# A two-helix binder for a Brassica Bet v I family protein

This site asks a small binder to cover nonpolar side chains while satisfying the charged ones around them. Burying a hydrophobic surface is generally favorable, but burying a charge without a partner is costly. The target is a Bet v I/major latex protein domain-containing protein from Brassica, and the binder has 64 residues, forming two helices joined by a loop.

Target sequence: MGLSGVLHVEVEVKSPAEKFWVALGDGSPLVKVSAERIETVDLENKSMTYSIIGGEMLEYYKTFKGTITVTPKGGGSILKWSAEFEKTGHEIEDPHVIKDFAVKNFKEIDEYLLKQSSV

Starting binder: MTVEEIVEKLFEELREYMREVIEEYPDKELSEEIVREFRNVRVKYYQAFEVYLALKKAEKEEEQ

The predicted pose of the binder on its target:
Amino acid sequence: MGLSGVLHVEVEVKSPAEKFWVALGDGSPLVKVSAERIETVDLENKSMTYSIIGGEMLEYYKTFKGTITVTPKGGGSILKWSAEFEKTGHEIEDPHVIKDFAVKNFKEIDEYLLKQSSV
Amino acid sequence: MTVEEIVEKLFEELREYMREVIEEYPDKELSEEIVREFRNVRVKYYQAFEVYLALKKAEKEEEQ
């Protein structure tokens, strides 16, 4: 059954990778959010993988696992987001809308970090 | 309102929430509190996606 899929996107942002990584909070064991389970964290490469473990999303996706990687590029960064998922049924669409939300979220964080730097 | 319009309105409310949180914590250094709120916003985006999926399912059922 072809219920499994993968999505990915890359977003170029202006903030340095070290600062953006801290802002994401994914490398800190003290920052917890109940709907996510952190699966792996690679502090050296600024990459983390999380699973969605709660909420109505699980009625549509049996599994949903995201990976965020922050890579330096010049004075800014490349944000890579990918998701691996398994749908509960063939009628379920691929989760492109959440990919679009990830892009918007990364840009909003970048805007905040840039304002903080220029003040 | 269409499903897409409803979801865009929820997204705009989340953006406004994020601005309010950031304005309450105007420190130059990132605090644990502000970083936690960035992650809370991510969870809220997933919740908005859940609303989108539920509305699309209901829309399909009415078209049959």

All structures and binding effects described here are computed, and none has been measured. Each round mutates the best design so far and is compared with it.

## The second helix and the helix beside it

Round 1 combines Y46F and A48E. Binder Y46 hydrogen-bonds to target Y50 and packs against Y50, I52 and I98, while A48 grazes target F101. Predicted affinity falls, and the pair is dropped. No reliable pose emerges, but losing the hydroxyl or placing an acid beside an aromatic ring could each be responsible.

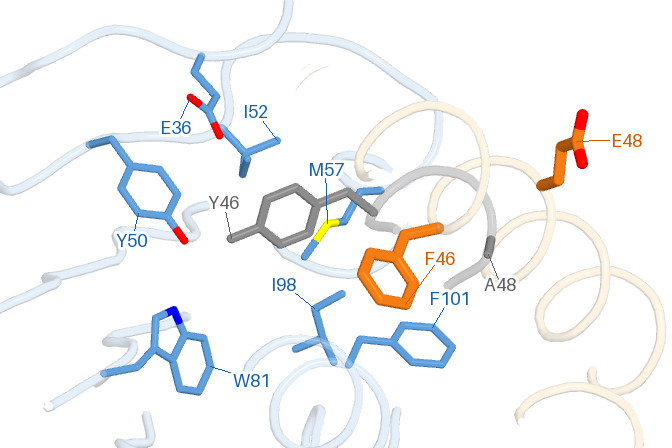
Y46F and A48E overlaid on the earlier pose near target Y50, I52, I98 and F101, with old side chains gray, new ones orange and target residues blue. Only one of the repeated predictions is pictured each time, with dashes for its possible hydrogen bonds; the text goes by what most predictions agree on, which may be fewer bonds.

Round 2 tries F49L and L53M. Binder F49 sits among target M57, Y61, P95, V97 and I98, and L53 rests on target Y60. The variant is inferior by the score and is set aside. Its placement is uncertain, though leucine may fill the hydrophobic pocket less well than a ring.

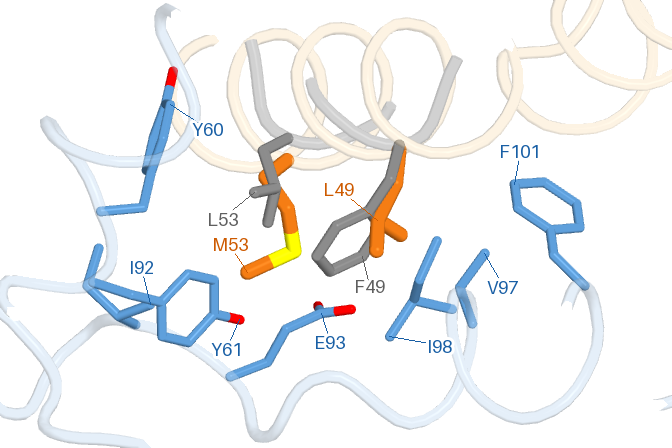
F49L and L53M overlaid on the earlier pose beside target Y60, Y61, V97 and I98.

Round 3 makes two conservative mutations, R15K and V43I. In the first helix, R15 has marginal contact with target E108; in the second, V43 touches target V33. Predicted affinity is about unchanged, and neither is kept. K15 packs on E108 and I43 also reaches target A35 and E36, apparently to little net benefit.

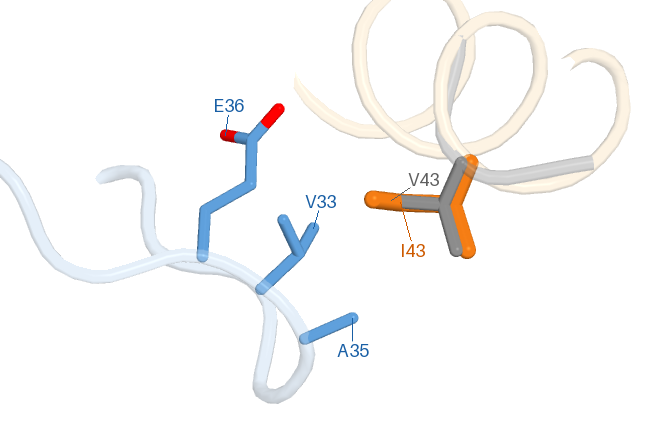
V43I beside target V33, A35 and E36.

In round 4, F11Y alters a ring lying against target F101 and K104, and L53E replaces the leucine on target Y60. The pair is expected to hurt and is discarded. The model cannot place this variant with confidence; a carboxylate may be a poor cover for Y60, although the new hydroxyl could also contribute.

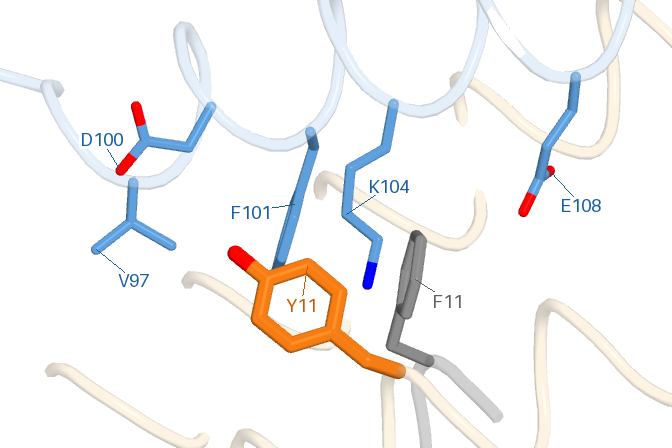
F11Y near target V97, F101 and K104.

Round 5 introduces Y45R and A54R. Binder Y45 packs on target F101 and N105 and hydrogen-bonds to E108, whereas A54 hardly reaches target Y60. Together they are predicted to stabilize the complex, and both carry forward. R45 lies along target I98, F101 and A102 and hydrogen-bonds to N105, and R54 forms a salt bridge with target E56, though binder E8 loses its bridge to target K104. Arginine plausibly suits this mixed surface by offering a nonpolar stem and a charged tip.

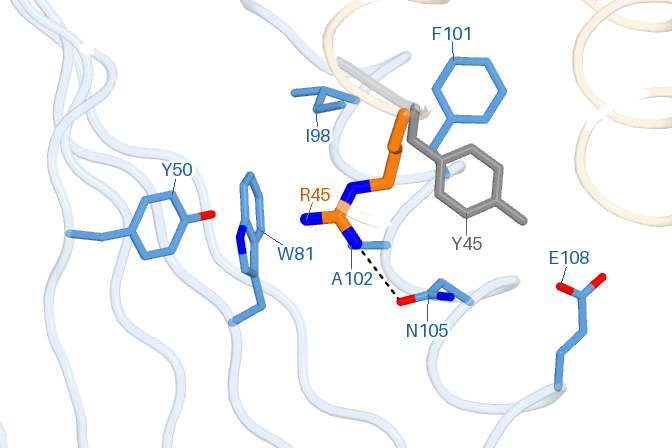
Y45R among target I98, F101, A102 and N105.

## Position 39, the loop and their neighbors

Round 6 brings R39N, Y52H and R54Y. Binder R39 bridges target D26 and E36, bonds to the G25 backbone and packs on L24, V31 and V33. Y52 hydrogen-bonds to target E93 and touches V97, and R54 pairs with target E56. Predicted affinity falls sharply, so none is retained. There is no dependable pose, but removing two positive charges that face acids is a possible cause.

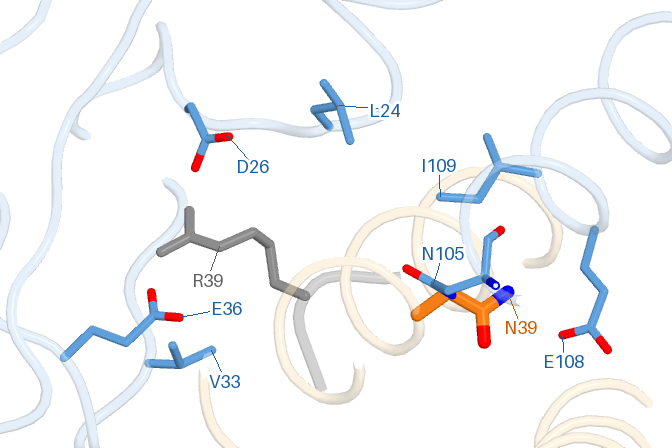
R39N overlaid on the earlier pose near target L24, D26, V33 and E36.

Round 7 pairs L30Y with R39Y, changing the same arginine and a loop leucine that packs on target V22, A23 and L113. This is predicted to destabilize the complex greatly and is rejected. With the pose unresolved, crowding by either new ring is only a conjecture.

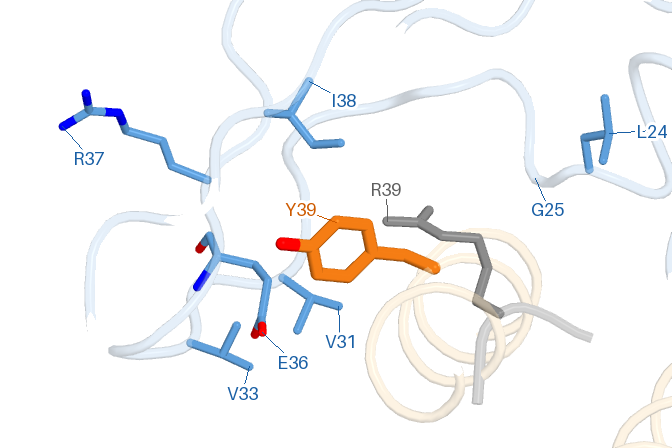
R39Y near target L24, V31, V33 and E36.

Round 8 applies L30N, R36W, R45I and R54F. Binder L30, R45 and R54 hold the contacts described above, while R36 brushes target L30, V31 and K32. The set is inferior by the score and goes no further. No trustworthy pose is available to divide the cost, which may come from a polar amide on a nonpolar patch or from the lost arginine interactions.

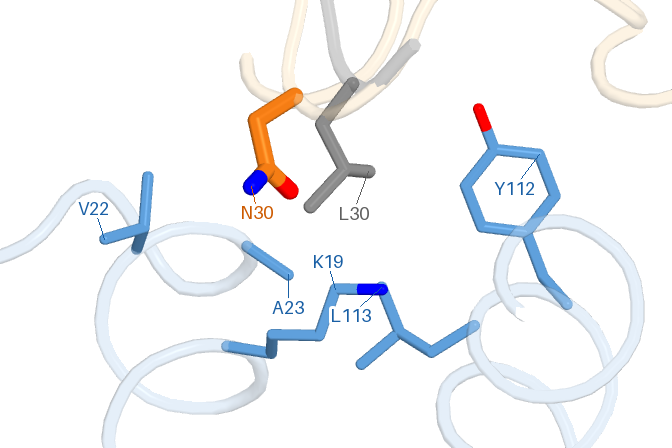
L30N beside target V22, A23, Y112 and L113.

Round 9 tests I22M, D27E and E29D. Binder I22 rests on target Y112, and the two loop acids skim target Q116. The mutations are expected neither to help nor to hurt appreciably, and are not adopted. M22 adds target E108, E27 makes a backbone hydrogen bond to Q116, and D29 has no lasting contact. Binder M18 meanwhile loses E108, so the changes may simply cancel.

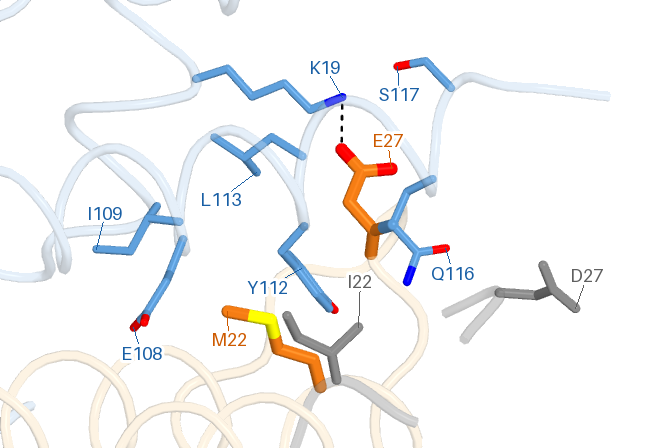
I22M and D27E near target E108, Y112 and Q116.

Round 10 combines K28R, A48N and F49M. Binder K28 makes a backbone hydrogen bond to target Q116, A48 now packs on target F101, and F49 occupies its pocket by target Y61. Predicted affinity falls steeply, and the best design so far stands. The pose is undetermined, but as in round 2, losing the ring at 49 is a suspect.

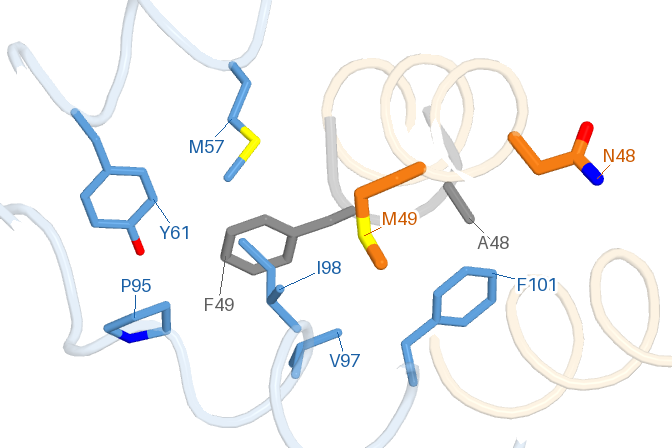
F49M and A48N near target M57, Y61, I98 and F101.

Round 11 makes I22V, E29N, F38Y and R39S. Binder I22 touches target Y112, E29 grazes Q116, F38 packs on A23, I109 and Y112, and R39 bridges D26 and E36. The combination is expected to hurt badly and is abandoned. It yields no credible pose. A hydroxyl in F38's nonpolar surroundings, a shorter residue at 22 or the lost salt bridges could all play a part.

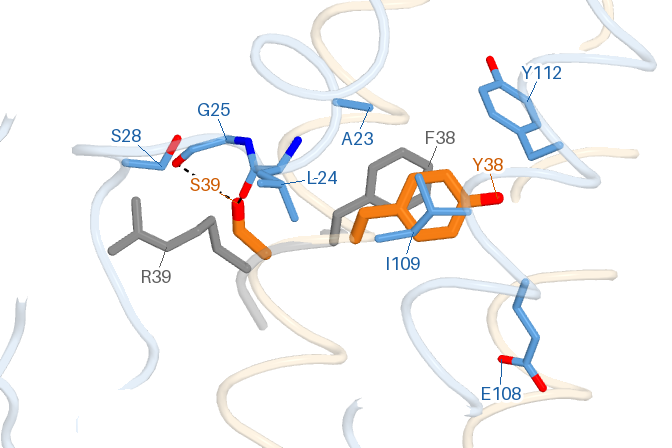
R39S and F38Y near target A23, L24, I109 and Y112.

## Along the target's C-terminal helix and its flanks

Round 12 tries F11D and F49Y, changing the ring against target F101 and K104 and the ring in the pocket by target Y61. Predicted affinity rises, and both are kept. D11 retains its neighbors and adds a salt bridge to K104; Y49 retains its packing and hydrogen-bonds to Y61. Each appears to add a polar partner without giving up contact. Elsewhere, binder E23 pairs with target K115, and R45 trades target I98 and A102 for a bridge to E108.

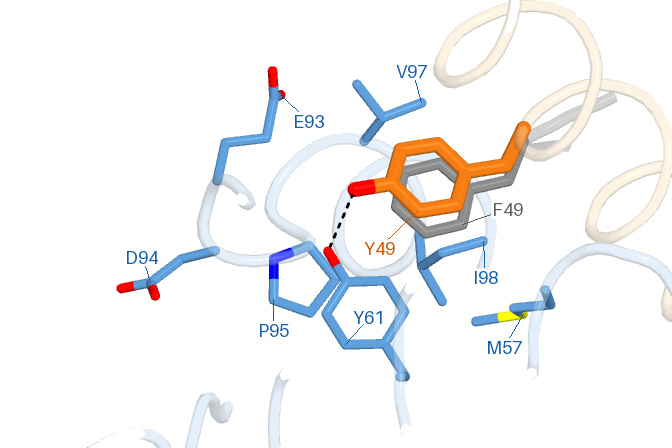
F49Y among target M57, Y61, P95, V97 and I98.

Round 13 introduces R19Q and E32P. Binder R19 has no persistent target contact, and E32, early in the second helix, only skims target L30 and V31. The variant is superior by the score and becomes the best design so far. Neither new residue contacts the target steadily. Binder R15 gains a bridge to target E111, while E23 loses its bridge to K115 and R39 its bridge to D26. These shifts do not explain the result; proline may steady the start of the helix.

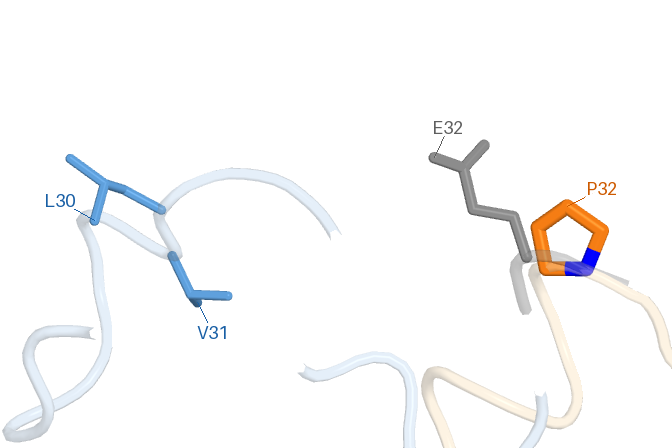
E32P near target L30 and V31.

Round 14 pairs R15Y with L53A. Binder R15 bridges target E108 and E111, and L53 covers target Y60. The pair is predicted to destabilize the complex and is dropped. Y15 packs on E108 without the bridges, and A53 still touches Y60 with a much smaller side chain. Lost charge pairing and thinner packing are both candidates, and the latter fits the earlier setbacks involving L53.

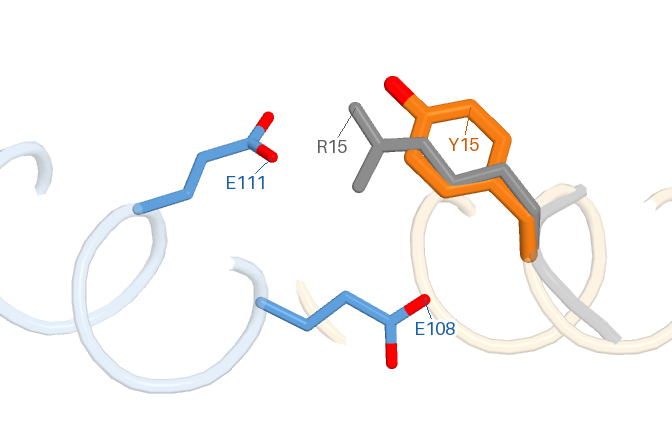
R15Y beside target E108 and E111.

Round 15 applies V7L, Y25F and K28E. Binder V7 scarcely reaches target F101. In the loop, Y25 packs on target Y112 and shares a backbone hydrogen bond with it, and K28 has one with target Q116. The trio is expected to help and carries forward. L7 now packs on target V97 and F101, F25 keeps only the backbone bond, and E28 is left with slight contact. Since the loop loses interactions, leucine's longer reach is the likeliest source of the gain, although it is not tested alone.

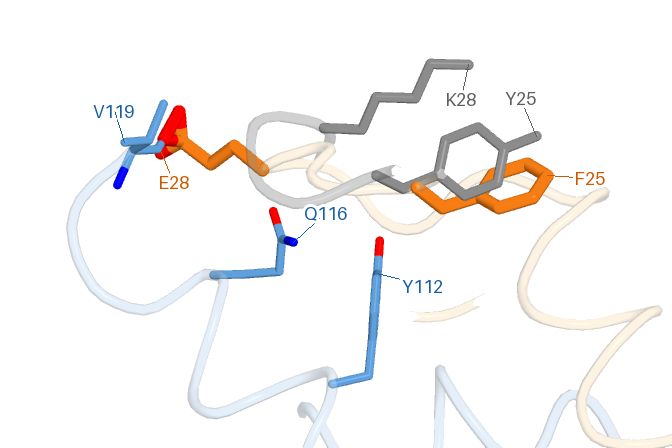
K28E and Y25F near target Y112, Q116 and V119.

Round 16 combines R15V, D27L, R39H and K57H. Binder R15 bridges target E108 and E111, D27 makes a backbone bond to Q116, R39 bridges E36, and K57 grazes Y60. Predicted affinity holds roughly level, and the set is not kept. V15 and H39 almost disengage. L27 packs on target Y112, K115, Q116 and V119, while H57 packs on Y60, E91 and I92 and hydrogen-bonds to E93. These gains may offset the lost bridges, and R39 is evidently replaceable in this setting.

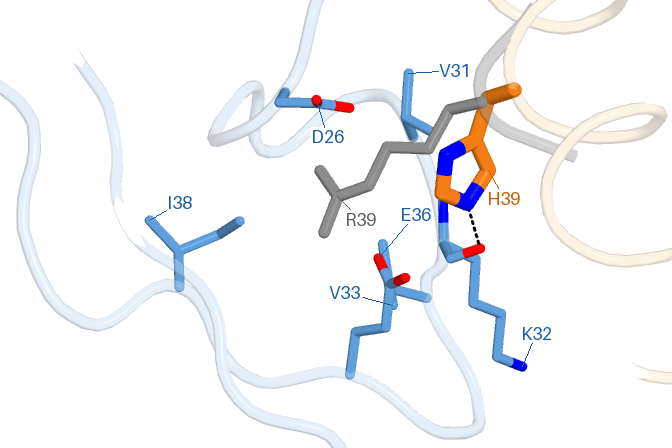
R39H near target D26, V31, V33 and E36.

Round 17 makes R15T, E23D, L30I and K60R. Binder R15 holds its bridges to target E108 and E111, and L30 packs on V22, A23, Y112 and L113. Binder E23 and K60 have only marginal contact with target K115 and E91, respectively. Predicted affinity rises, and all four are retained. T15 hydrogen-bonds to target K104, D23 bridges K115, I30 exchanges Y112 for K19, and R60 packs on E91. Binder Q19 also gains a hydrogen bond to target E111. The new polar contacts may outweigh the lost bridges, but no single mutation can be credited.

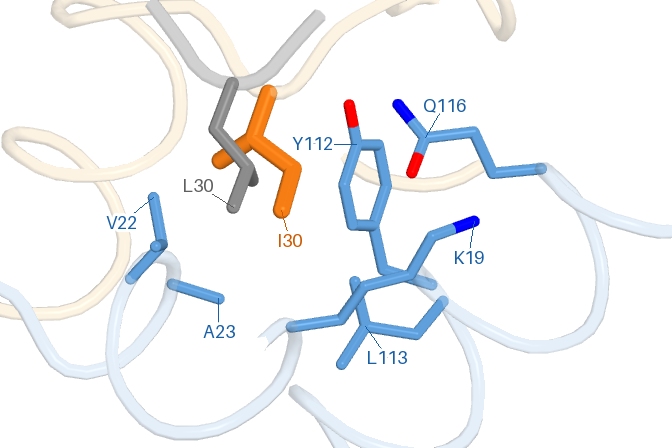
L30I among target K19, V22, A23 and L113.

## The whole interface

The best design overall comes from round 17 and includes the mutations from rounds 5, 12, 13 and 15. It is far superior to the start by the score, and its interface is predicted with confidence.

Final binder: MTVEEILEKLDEELTEYMQEVIDEFPDEEISPEIVREFRNVRVKRYQAYEVYLRLKKAEREEEQ

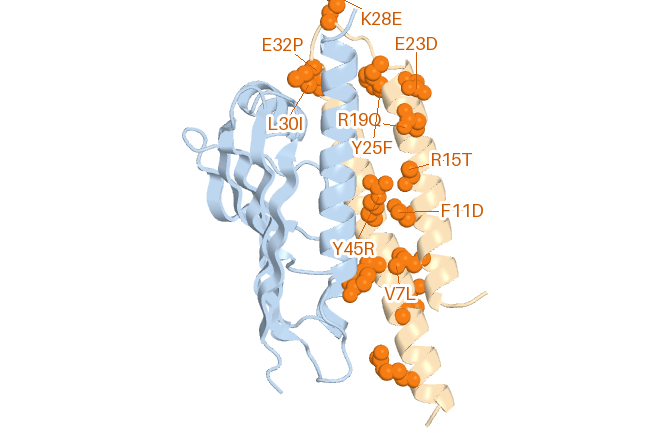
The final complex, with the target pale blue, the binder pale orange and side chains that differ from the start shown as orange spheres.

The predictions favor a hydrophobic center with polar partners around it, though every preference is inferred from grouped mutations. Binder position 49 suits an aromatic ring, with tyrosine able to bond to target Y61. Y46 packs nearby and bonds to target Y50, L53 covers target Y60, and L7 reaches target V97 and F101. At the other end, leucine or isoleucine at 30 fits against target V22, A23 and L113, while binder I22 and F38 cover target Y112.

Around this packing, the favored design places acids at 11 and 23 opposite target K104 and K115. Arginines at 39, 42, 45 and 54 meet target D26, E36, E108 and E56, respectively. Position 15 need not be charged, and 39 tolerates histidine when accompanied by other changes.

The predictions argue against nonaromatic residues at 49, polar residues at 48, asparagine or tyrosine at 30, and alanine, methionine or glutamate at 53. Variants with asparagine, serine or tyrosine at 39, or an aromatic ring at 54, also fare poorly.